Biochemist: This site on FlgF, a flagellar basal-body rod protein from a Deltaproteobacteria bacterium, mixes greasy side chains with arginines, acids and loop backbone. How does a nanobody cover such a surface while satisfying the polar groups it buries?

The target is: MKTEFASGIVTAALAIEKKMRIIADNVANINTPGYKKEIAVFSSRPFAQATLLVEMKGELDLRQGPLQSTGNPFDMAIGSEGFFVLQGPEGIRYTRKGSFRLDPEGYLVTADGHYVMGRNGRIMVEGKAFVVDEQGDVLVDGEPVDTLRIVSFPKGASLLREGHGLFRYEGDEGLIEEVEAPMVKQGFLEGSNVEGVEEMVELIETSRLFEAYQKVLQTMDEMADEAIRTIARI

The starting nanobody is: EVQLVESGGGLVQPGGSLRLSCAASGFKFKNFAMSWVRQAPGKGLEWIGRILVGGNTKYNPSLQSLVTISRDNSKNTLYLQMNSLRAEDTATYYCARNRLFSDEMDYWGQGTTVTVSS

Structural biologist: Every structure and binding effect here is computed, not measured. Numbering runs sequentially along each chain, without an antibody scheme, and mutations are always in the binder. Each mutant is compared with the parent sequence, meaning the best design so far.

Biochemist: What does N31->P do in CDR1?

Structural biologist: N31 hydrogen-bonds to the backbone of target I176, rests against E178, and bonds to R149 through its own backbone. The mutant is a poorer predicted binder. Proline keeps the R149 bond and touches target E177 and E178, but the I176 bond goes unreplaced, and binder K30 now sits near the like-charged target R119. Either could contribute.

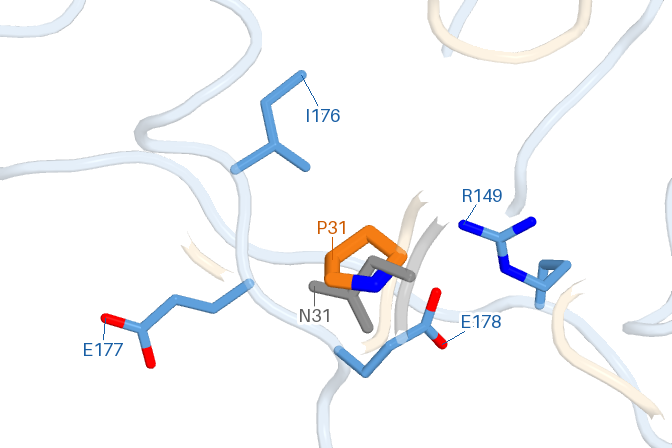
N31->P beside target R149, I176, E177 and E178, with the old side chain gray, the new one orange and target residues blue. These views use one predicted model apiece and draw its polar contacts as dashes; the description keeps to bonds found in a majority of the models.

Biochemist: And K28->E + R99->Q?

Structural biologist: K28 in CDR1 forms a salt bridge with target E177, as R99 in CDR3 does with target E173. This mutant comes out far behind in the prediction, with no reliable pose. Removing positive charge opposite an acidic stretch plausibly hurts, though the mutations can't be separated.

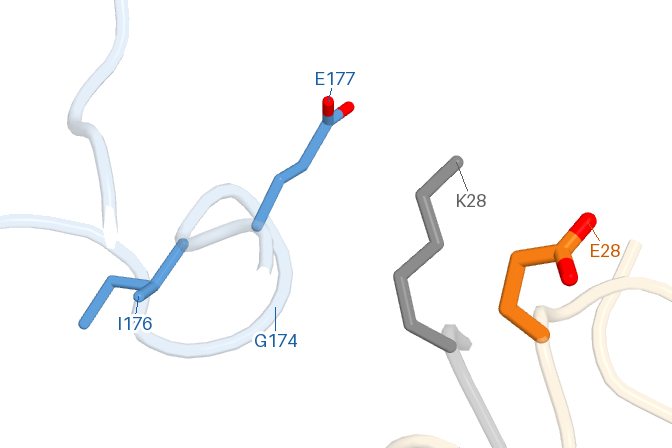
K28->E with target G174, I176 and E177.

Biochemist: What about K28->I + G54->D?

Structural biologist: K28 pairs with target E177, while G54 in CDR2 uses its backbone to hydrogen-bond with target R119 and N120. The pair underperforms badly in silico and cannot be placed with confidence. The lost charge might matter, or aspartate might disturb a close backbone fit.

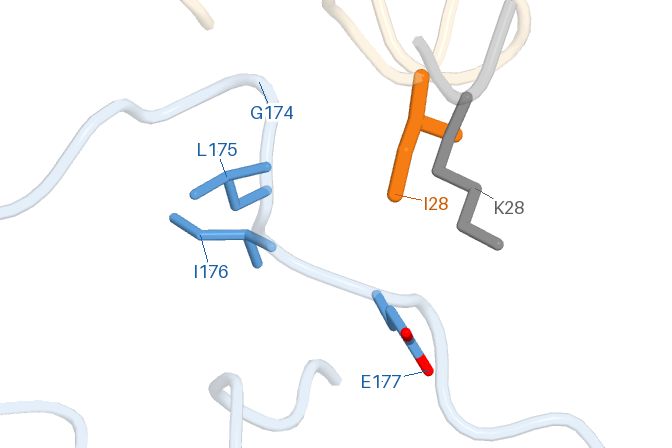
K28->I with target G174, L175, I176 and E177.

Biochemist: In CDR3, how does F101->Y + M105->P fare?

Structural biologist: F101 nestles against target V85, I92, M117 and R149; M105 has no lasting target contact. The mutant is inferior by the score. Tyrosine keeps those neighbours except M117. Proline may reshape the loop, so I can't single out tyrosine.

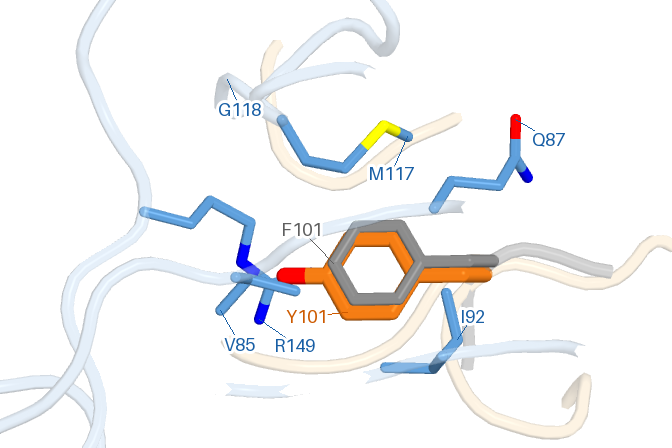
F101->Y among target V85, Q87, I92, M117, G118 and R149.

Biochemist: And V53->S + F101->Y?

Structural biologist: V53 in CDR2 leans on target R119 and R149, and F101 covers that hydrophobic patch. This is a much poorer predicted binder. Tyrosine retains the packing and adds a hydrogen bond to target R149, but serine only grazes the arginines. I suspect the loss of valine's nonpolar bulk, though it isn't isolated.

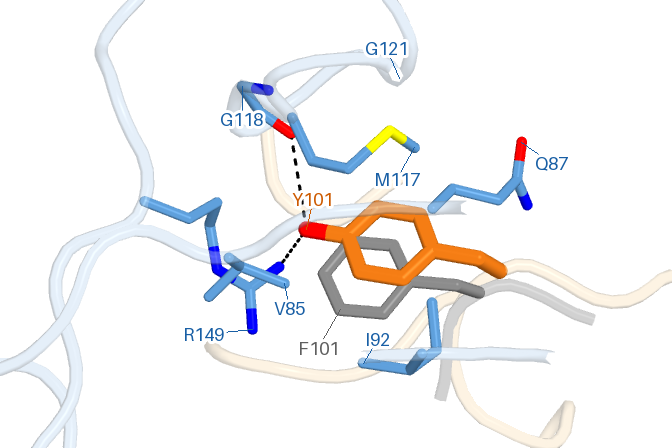
F101->Y with target V85, I92, M117, G121 and R149.

Biochemist: What happens with F101->R alone?

Structural biologist: It replaces the ring lying on target V85, I92, M117 and R149. The mutant is far inferior by the score, and its pose is uncertain. A positive charge probably sits poorly among hydrophobic groups and beside another arginine.

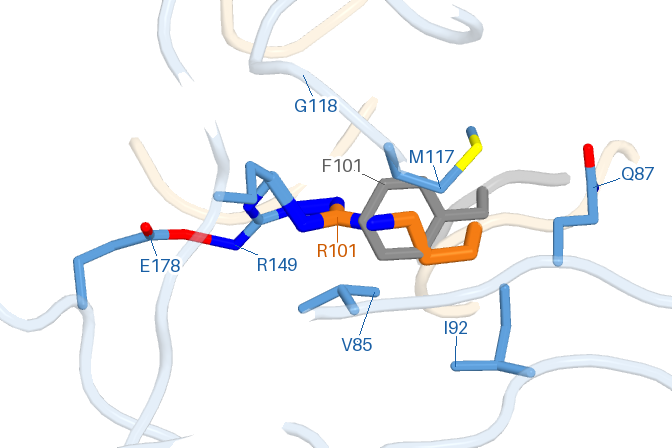
F101->R with target V85, I92, M117, R149 and E178.

Biochemist: How about N31->R + L100->V?

Structural biologist: N31 bonds to target R149 and I176. L100 in CDR3 lies against target E173 and I176, its backbone bonding to E173. The mutant underperforms heavily in silico, leaving no trustworthy pose. Valine may reach too little of the surface, or arginine may fit poorly, but that is conjecture.

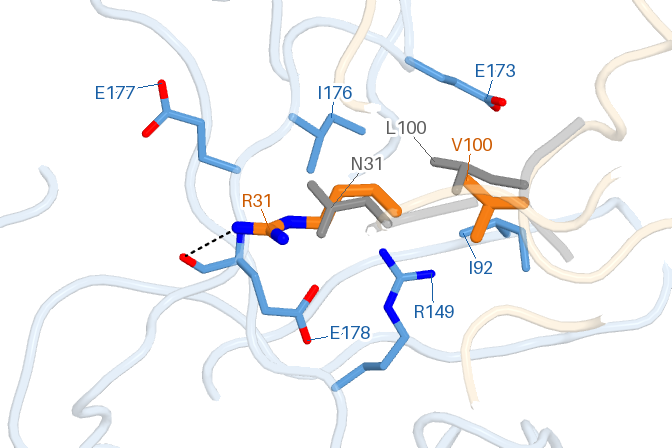
N31->R + L100->V with target R149, E173, I176, E177 and E178.

Biochemist: And F101->P?

Structural biologist: Again the starting point is the ring on the target's V85, I92 and M117 patch. The mutant comes out far behind in the prediction, without a dependable pose. Proline likely covers too little of the patch, and it also constrains the backbone.

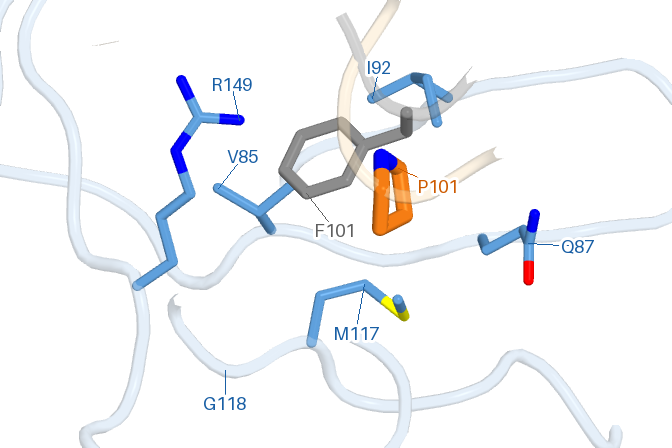
F101->P with target V85, I92, M117 and R149.

Biochemist: What does N31->Y + L100->R give?

Structural biologist: Both old residues contact target I176, with N31 also on R149 and E178, and L100 on E173. The mutant is about level by the score, so the starting design remains the parent sequence. Y31 hydrogen-bonds to target E177 and the E178 backbone. R100 bonds to the target backbone at E173 and I176 and forms a salt bridge with E178, but lies near R149. That repulsion, and the cost of shedding water, may offset the gains.

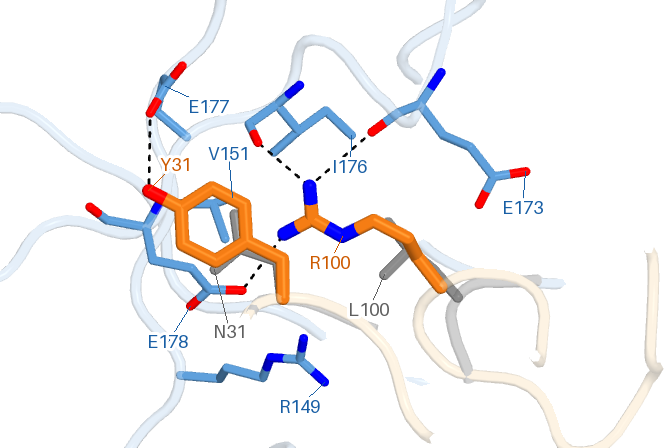
N31->Y + L100->R with target R149, V151, E173, I176, E177 and E178.

Biochemist: And L100->F + F101->Y?

Structural biologist: L100 rests on target E173 and I176, and F101 on V85, I92, M117 and R149. This is a better predicted binder, and it becomes the parent sequence. F100 keeps leucine's contacts and reaches target R149. Y101 adds packing on target G121 and hydrogen bonds to R149 and the G118 backbone, while its own backbone bonds to Q87. The rings seem to combine broader packing with satisfied polar groups, though neither earns the credit alone.

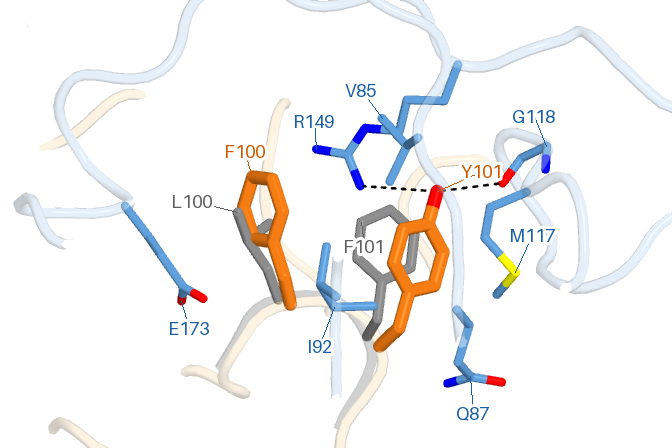
L100->F + F101->Y with target V85, Q87, I92, M117, G118, R149 and E173.

Biochemist: From there, what about R99->S + F100->P?

Structural biologist: R99 pairs with target E173, and F100 lies across R149, E173 and I176. The mutant is a far poorer predicted binder, with no convincing placement. It gives up a charge, a ring and a backbone NH together, and any of them could matter.

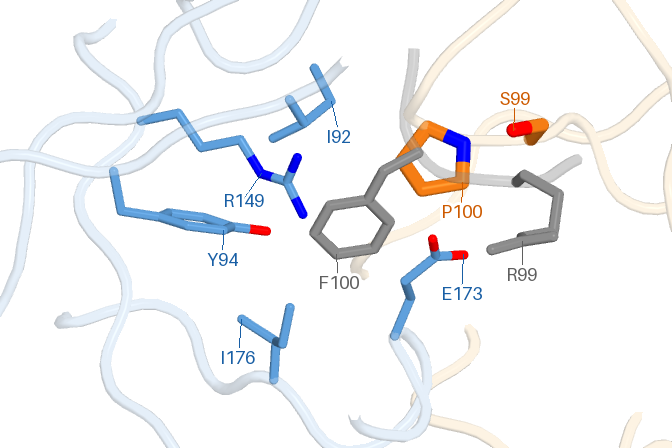
R99->S + F100->P with target I92, Y94, R149, E173 and I176.

Biochemist: How does L52->N + F100->Y compare?

Structural biologist: L52 in CDR2 touches target N120, and F100 covers R149, E173 and I176. The mutant comes out roughly even in the prediction and isn't carried forward. The packing persists, with new hydrogen bonds from N52 to the target's N120 backbone and from Y100 to target R149. These may merely replace bonds to water.

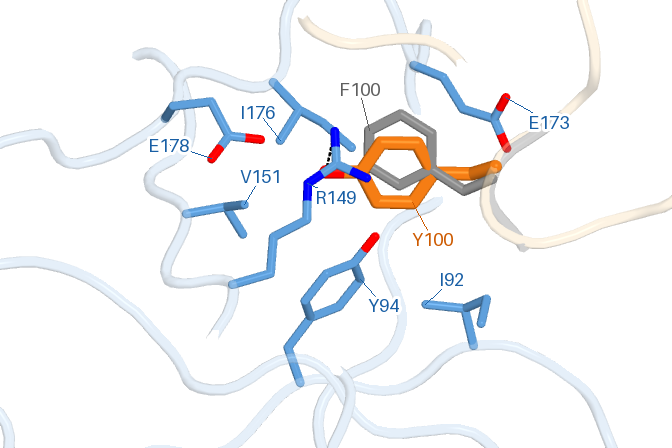
F100->Y with target R149, V151, E173 and I176.

Biochemist: And R97->Y + Y101->H?

Structural biologist: R97 in CDR3 only brushes target D172 and G174, whereas Y101 covers the hydrophobic patch and bonds around its rim. The mutant underperforms severely in silico, and no pose is reliable. Histidine may be too small and polar for the patch, or R97 may support the loop's shape.

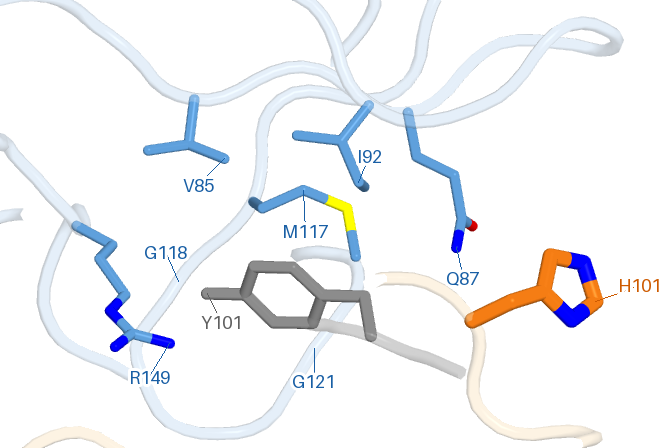
Y101->H, laid onto the earlier design's pose, with target V85, Q87, I92, M117, G118, G121 and R149.

Biochemist: What about F100->W?

Structural biologist: F100 contacts target R149, E173 and I176. The mutant outperforms the parent sequence in silico and replaces it. Tryptophan keeps those contacts, including the backbone bond to E173, and extends to target V151, although binder K28 stops packing against target E177. This gain belongs to a single mutation, probably because the larger ring covers more nonpolar surface.

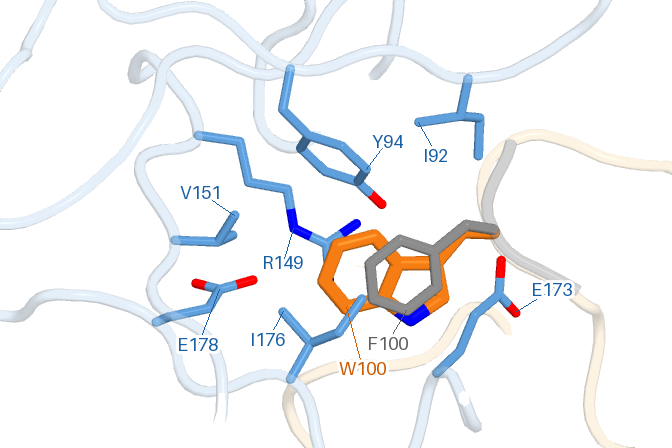
F100->W with target R149, V151, E173 and I176.

Biochemist: And K30->Y?

Structural biologist: K30 in CDR1 forms a salt bridge with target E180. The mutant is far inferior by the score. Tyrosine only skims target R119 and E178, and binder Y101 loses its packing against target R149. The charge pair probably helps seat the nanobody.

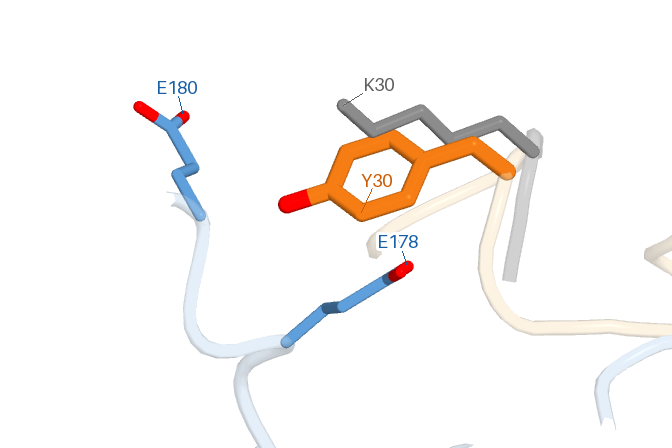
K30->Y with target E178 and E180.

Biochemist: Which design is best overall?

Structural biologist: The one carrying L100->W + F101->Y. It comes out far ahead of the start in the prediction, with a confidently modelled interface.

Its sequence is: EVQLVESGGGLVQPGGSLRLSCAASGFKFKNFAMSWVRQAPGKGLEWIGRILVGGNTKYNPSLQSLVTISRDNSKNTLYLQMNSLRAEDTATYYCARNRWYSDEMDYWGQGTTVTVSS

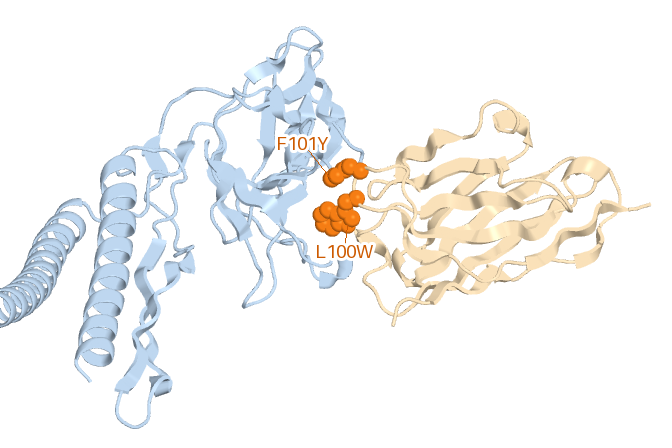
The final complex, with the target pale blue, the binder pale orange, and the changed side chains W100 and Y101 as orange spheres.

Biochemist: So what does this target want from a binder?

Structural biologist: The predictions favor adjacent aromatics in CDR3: tryptophan at 100, spanning target R149, V151, E173 and I176, and tyrosine at 101, covering target V85, I92 and M117 while hydrogen-bonding nearby. They also favor keeping K30 opposite target E180 and, less certainly, V53 and G54 against the target's R119 and N120 loop.

They disfavor proline at binder position 31, proline or arginine at 101, and tyrosine at 30. Mutants lacking K28 or R99 also fare badly, but each carries two mutations, and neither salt bridge features in the final interface. Extra hydrogen bonds alone don't guarantee stronger predicted binding; both gains come with wider aromatic packing.